# Fitting a minibinder to a glutaredoxin domain

This site asks a binder to solve a mixed chemical problem: basic side chains and backbone groups, which need polar partners, lie beside aromatic and aliphatic patches, which need covering. The target is a glutaredoxin domain-containing protein from sulfur-oxidizing symbionts, and the binder has 68 residues.

Target sequence: MNGQEEKTAKVVIYTTQQCKHCRQAKAWLKQHGVPFLDFDVGKPNKIQKKFFSIGGRSVPMFVVGEQQLTGFNPNKLKDFLSRSGLIPSPR

Starting binder: SEAEEAIREAFKEKDMGKVGNAIEAALKAGKSKREVKRVVKESLKEFGDDNAYQSFRILKSYIDFLAS

Modelled complex:
Amino acid sequence: MNGQEEKTAKVVIYTTQQCKHCRQAKAWLKQHGVPFLDFDVGKPNKIQKKFFSIGGRSVPMFVVGEQQLTGFNPNKLKDFLSRSGLIPSPR
Amino acid sequence: SEAEEAIREAFKEKDMGKVGNAIEAALKAGKSKREVKRVVKESLKEFGDDNAYQSFRILKSYIDFLAS
């Protein structure tokens, strides 16, 4: 019955459509039950400009609150999400 | 040139923040967008992974964004 009312920090992932590492990253998040929002930055629009303004330079890029992680590496992503309180500390 | 080598070294280190900074510095030093895009493409051929095409697409747009 313990609700954990953590502020629901959401994972944002910036991707492009034909990005193998982006597909792997999203598959990993789904496999580990981590909900996320996917923003496509493959076109020169407001989303891409926002991506550049917050330091985006490559895809995939993960954002949780003020923290960012670039590139898909399962161990680094696991640590990143654990530090952000979105998954338990794995091992 | 120094600008080209800085871009290349940033890719070698796989530090995308440094890549962005080196691109910006090269443009400020008077290198054309075309020349910087060529160096980025060549650097990704040498140091990139199987995501290099997507990386190149993003960095081309970034170069255009900086030169706006």

All structures and outcomes here are computed, reflecting a model's assessment of the interface rather than any measurement.

The starting binder, our initial running best, reaches the target mainly through helix 4 and the preceding loop, along with Met16 of helix 2. Mutations always refer to the binder.

## Design 1: D50G, R57E, I58L

Binder Asp50 salt-bridges to target Lys20 and hydrogen-bonds to His21. Binder Arg57 grazes target Thr16 and Gly42, while Ile58 packs against target Thr16, Val41, Arg57 and Val59. The combination is predicted to be strongly deleterious. No reliable pose emerges; glycine cannot keep the salt bridge, but blame cannot be apportioned.

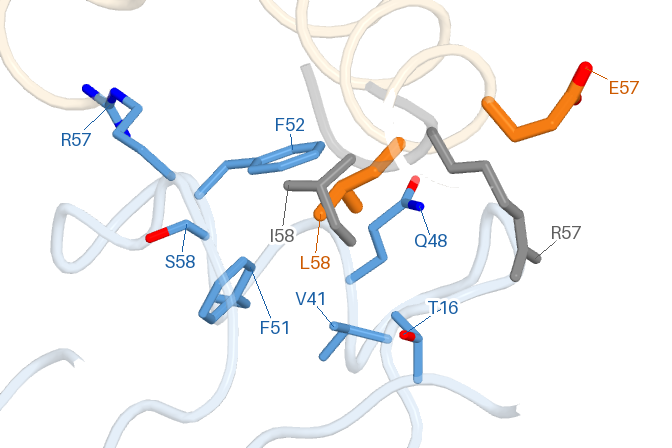
I58L and R57E near target Thr16, Val41, Phe52 and Arg57, with old side chains gray, new ones orange and target residues blue. Throughout, dashed lines are the polar contacts of just the one model drawn; some don't hold up in repeat predictions, and the text doesn't count them.

## Design 2: I58L

Here only Ile58 changes, on its patch around target Val41 and Val59. This is expected to be a weaker binder. Leucine keeps Val59 but otherwise shifts to target Phe51, Phe52 and Ser58, and binder Gln54 loses its hydrogen bond to target Thr16. Both residues are hydrophobic, so branching probably matters.

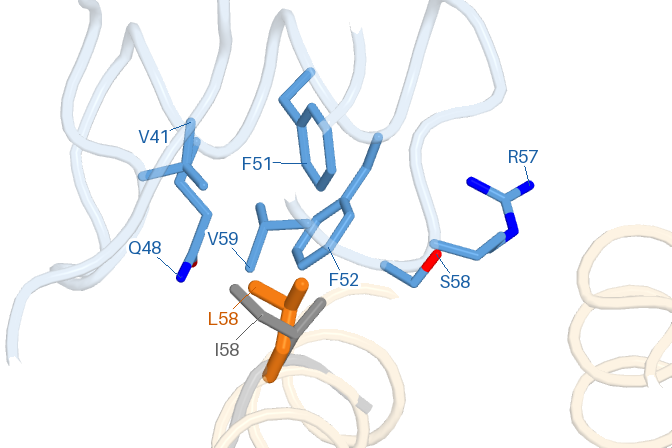
I58L with target Val41, Phe51, Phe52 and Val59.

## Design 3: N51F, I58W, F65I

Binder Asn51 rests on target His21 and hydrogen-bonds to the Val59 backbone. Ile58 covers the valine patch, and Phe65 lies against target Lys49 and Phe52. By the model, this design is far less likely to bind. It has no convincing pose, perhaps because two bulky rings crowd the interface.

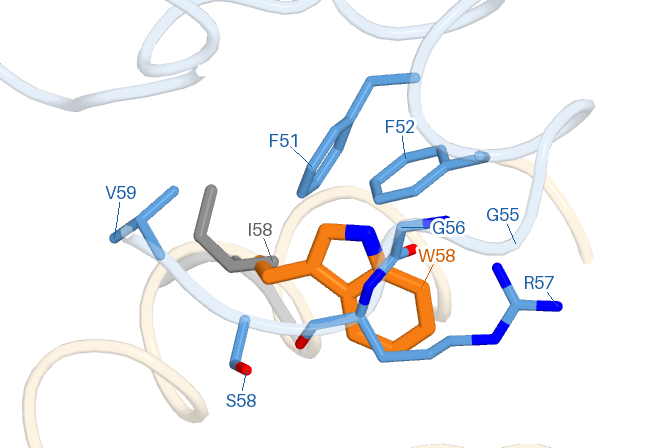
I58W laid onto the earlier design's pose, near target Phe51, Phe52, Arg57 and Val59.

## Design 4: S55N

Ser55, in helix 4, has no consistent contact with the target. Replacing it is predicted to strengthen binding, and this becomes the running best. Asparagine packs against target Ser58 and hydrogen-bonds to the Val59 backbone, while binder Leu59 gains contact with target Arg57. The longer amide apparently reaches a partner that serine cannot.

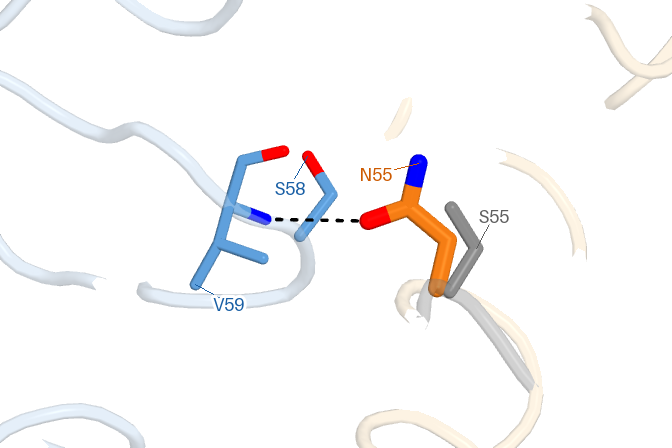
S55N beside target Ser58 and Val59.

## Design 5: I58Q

Ile58 still lies against target Thr16, Val41, Arg57 and Val59. Glutamine here is expected to hurt badly. The model cannot place the binder with confidence, plausibly because a polar amide is poor cover for valines.

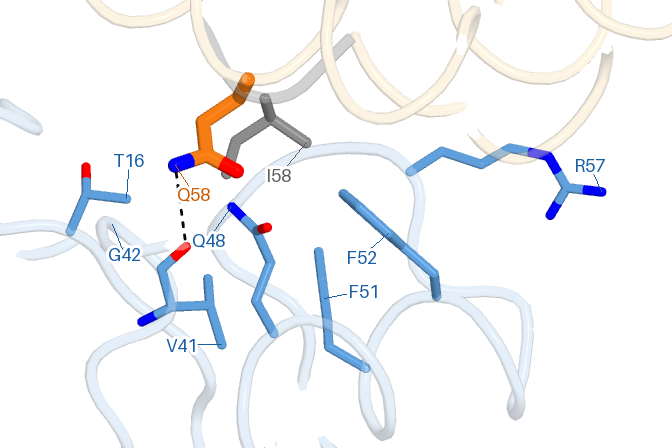
I58Q among target Thr16, Val41, Phe52 and Arg57.

## Design 6: M16D, G20D, Y62F

In helix 2, Met16 packs against target Arg57 and Ser58, and Gly20 just brushes that arginine. Binder Tyr62 contacts target Phe52 and Arg57, hydrogen-bonding to the latter. A much weaker binder is expected.

Binder Asp20 gains a salt bridge to target Arg57, but Asp16 loses steady contact, Phe62 keeps only the packing, and Asp50 loses its bridge to target Lys20. The new ion pair seemingly cannot repay these losses.

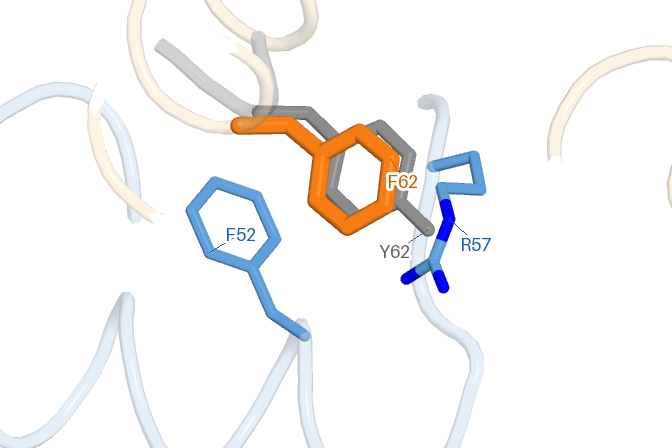
Y62F beside target Phe52 and Arg57.

## Design 7: Q54S, F65H

Binder Gln54 hydrogen-bonds to target Thr16 and the Gln18 backbone, and packs against Gln18 and Cys19. Phe65 touches target Lys49 and Phe52. The pair is predicted to be beneficial and joins S55N in the running best.

Ser54 retains the backbone bond and the Cys19 contact, His65 retains Phe52, and binder Ser61 stops packing on that ring. These sparser contacts do not explain the gain, and neither mutation can be credited alone.

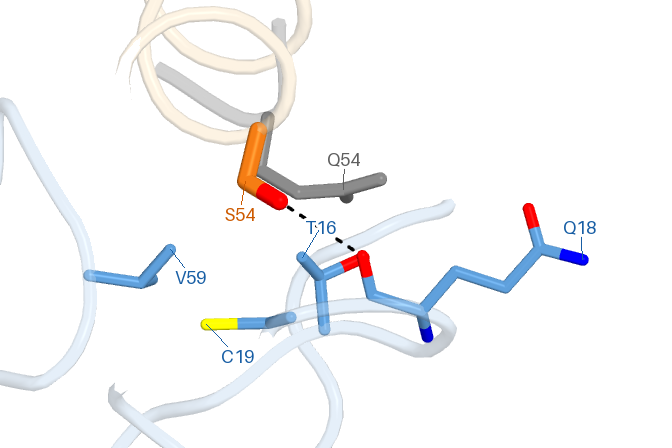
Q54S with target Thr16, Gln18, Cys19 and Val59.

## Design 8: R57K

Binder Arg57 only skims target Gln17 and Gln18. The swap is predicted to be neutral and is not kept. Lysine makes no lasting contact, though binder Ile58 picks up target Phe51. Little seems to depend on which base occupies this peripheral position.

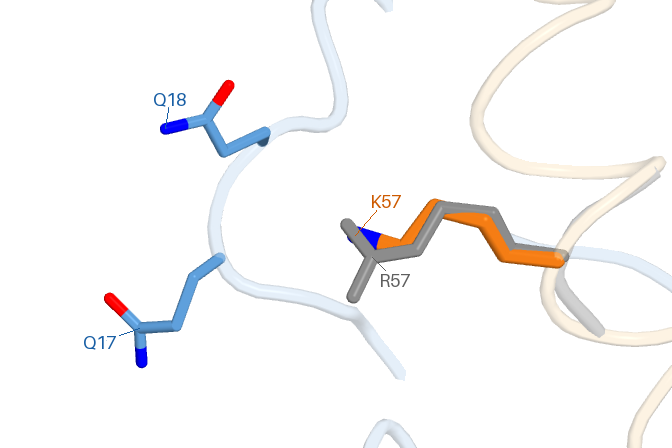
R57K near target Gln17 and Gln18.

## Design 9: M16E, L59V

Binder Met16 and Leu59 both lean on target Arg57, and Met16 also on Ser58. Changing them is predicted to weaken binding greatly. Glu16 hydrogen-bonds to the target's Arg57 and Ser58 backbones and to the Ser58 side chain, and packs against Arg57 and Thr70; Val59 of the binder scarcely reaches the arginine. The cost may come from partly burying a carboxylate, from shortening the leucine, or both.

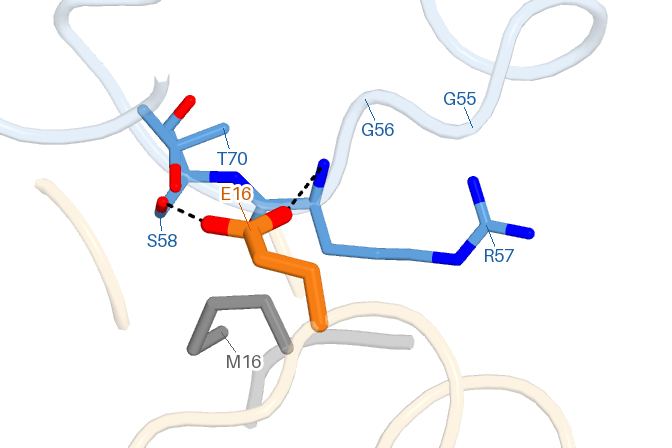
M16E with target Arg57, Ser58 and Thr70.

## Design 10: S61R, Y62R, H65F

Binder Ser61 lightly touches target Gln48 and Phe52. Tyr62 engages target Phe52 and Arg57, and His65 sits against Phe52. The model makes this design much less likely to bind. No dependable pose is found, and added arginines may be repelled by an already basic surface.

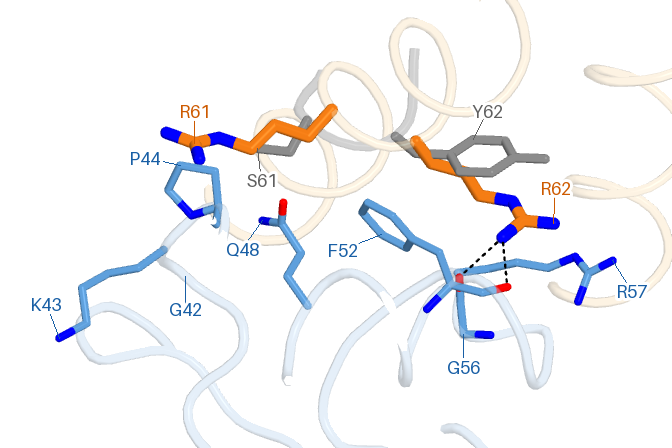
Y62R and S61R near target Lys43, Gln48, Phe52 and Arg57.

## Design 11: D50R, I58M

Binder Asp50 pairs with target Lys20 and His21, while Ile58 contacts target Val41, Arg57 and Val59. These mutations are expected to hurt severely, and they leave the pose uncertain. Arginine would put a positive charge opposite the lysine, and methionine lacks isoleucine's compact branch; either could contribute.

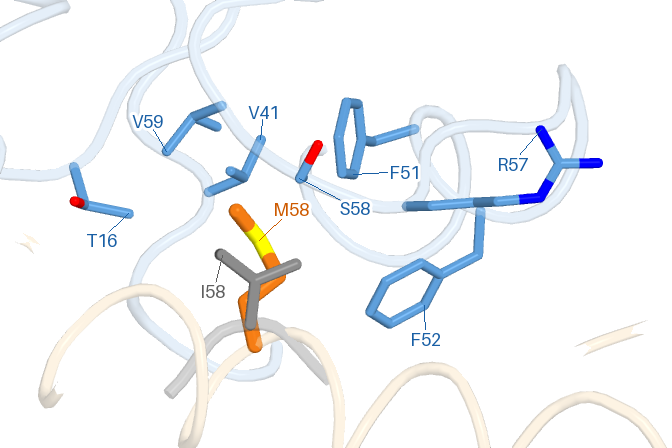
I58M among target Val41, Phe52, Arg57 and Val59.

## Design 12: N55W, R57T, Y62I

Binder Asn55 touches target Ser58 and bonds to the Val59 backbone. Binder Arg57 grazes target Gln17 and Gln18, and Tyr62 holds target Phe52 and Arg57. The set is predicted to be highly deleterious. With no trustworthy pose, we can only suspect the loss of the amide and hydroxyl, or tryptophan's bulk.

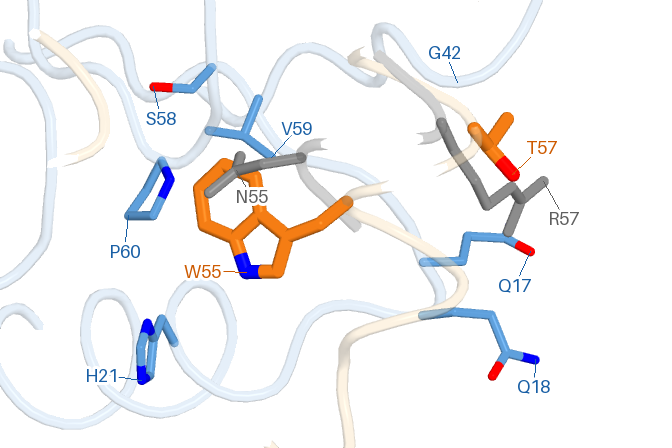
N55W and R57T near target Gln18, His21, Ser58 and Val59.

## Design 13: Y53E, R57K, S68Q

Neither Tyr53 in helix 4 nor the terminal Ser68 makes steady target contact, and binder Arg57 merely brushes target Gln17 and Gln18. This is expected to be a stronger binder, so all three mutations enter the running best.

Glu53 and Gln68 stay clear of the target, and Lys57 just grazes Gln18, so contacts offer no explanation. R57K alone was predicted neutral, which points to the other two or to a joint effect.

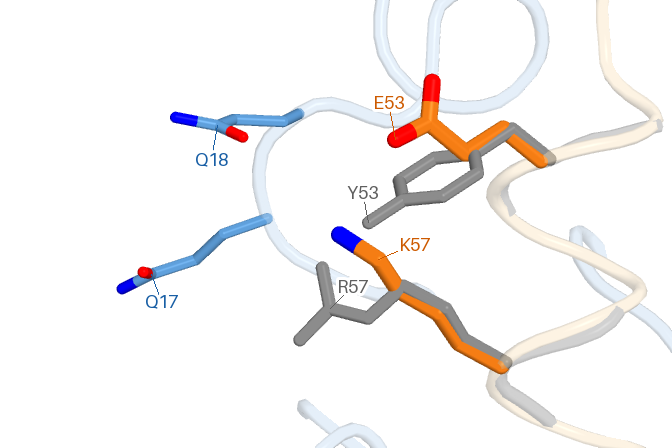
R57K and Y53E, with target Gln17 and Gln18.

## Design 14: N51I, Y62V

Binder Asn51 now hydrogen-bonds to the backbones of target Lys20, His21 and Val59, and packs against His21. Tyr62 still holds target Phe52 and Arg57. Binding is predicted to weaken sharply.

Both replacements keep their packing but lose the hydrogen bonds. Binder Asp50 also loses its bond to target His21, and Met16 and Ile58 slip off target Arg57. Nonpolar contact alone seems insufficient to seat the binder.

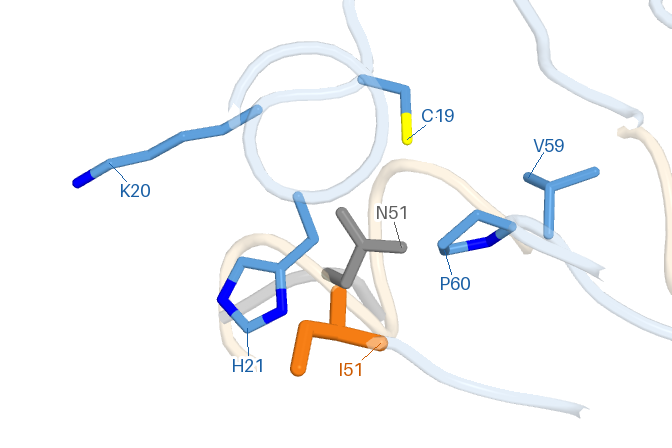
N51I with target Lys20, His21 and Val59.

## Design 15: N51Q, Y62I, H65F

Binder Asn51 ties the loop to the target backbone, Tyr62 bonds to target Arg57, and both Tyr62 and His65 touch target Phe52. This variant is far less likely to bind, by the model, which settles on no clear pose. Glutamine may be too long for asparagine's network, though the other mutations confound that reading.

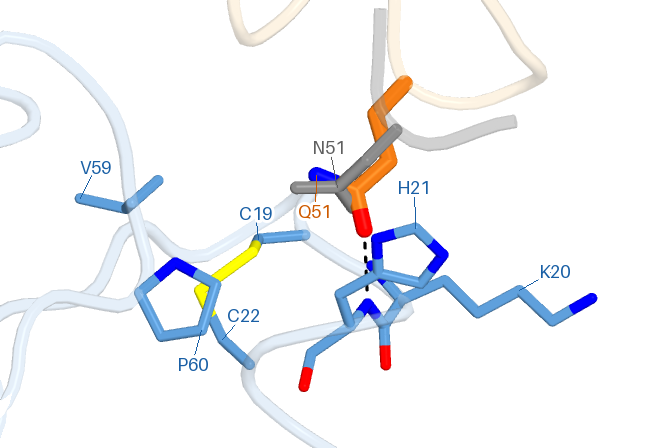
N51Q near target Cys19, Lys20, His21 and Val59.

## Design 16: N51I, N55V, Y62F

Binder Asn51 and Asn55 both bond to the target's Val59 backbone, and Tyr62 to its Arg57. Replacing all three is expected to hurt greatly. No credible pose results, probably because none of the new side chains can make those bonds.

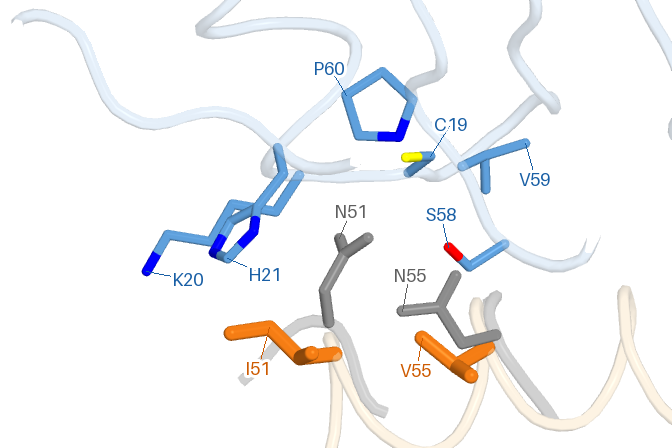
N51I and N55V laid onto the earlier design's pose, near target His21, Ser58 and Val59.

## What this target wants

The best overall is design 13, carrying Y53E, Q54S, S55N, R57K, F65H and S68Q. It has a confidently modelled interface and is expected to be a much stronger binder than the start.

Final binder: SEAEEAIREAFKEKDMGKVGNAIEAALKAGKSKREVKRVVKESLKEFGDDNAESNFKILKSYIDHLAQ

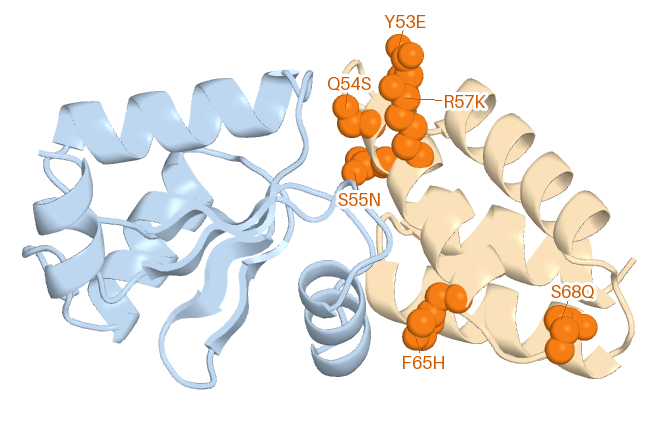
The whole final complex, with the target pale blue, the binder pale orange and side chains that differ from the start as orange spheres.

The predictions favor a hydrophobic center ringed by short polar side chains. Single mutations give the clearest evidence: isoleucine at binder position 58 against the target's valines, in preference to leucine or glutamine, and asparagine at 55 to reach the target's Val59 backbone.

Combined mutations more tentatively support binder Asp50 opposite target Lys20, Asn51 for its backbone bonds, and Tyr62 for its ring and hydroxyl against target Phe52 and Arg57. They also favor keeping binder Met16 and Leu59 as nonpolar cover for that arginine. At the edges, binder Ser54, Ser61 and His65 meet the target's Gln18 backbone, Gln48 and Phe52, respectively.

The predictions argue against acids at binder position 16, arginines at 50, 61 or 62, bulky rings in the center, and hydrophobic substitutes for the two asparagines. Extra hydrogen bonds or salt bridges do not ensure a better prediction when they come at the expense of existing contacts.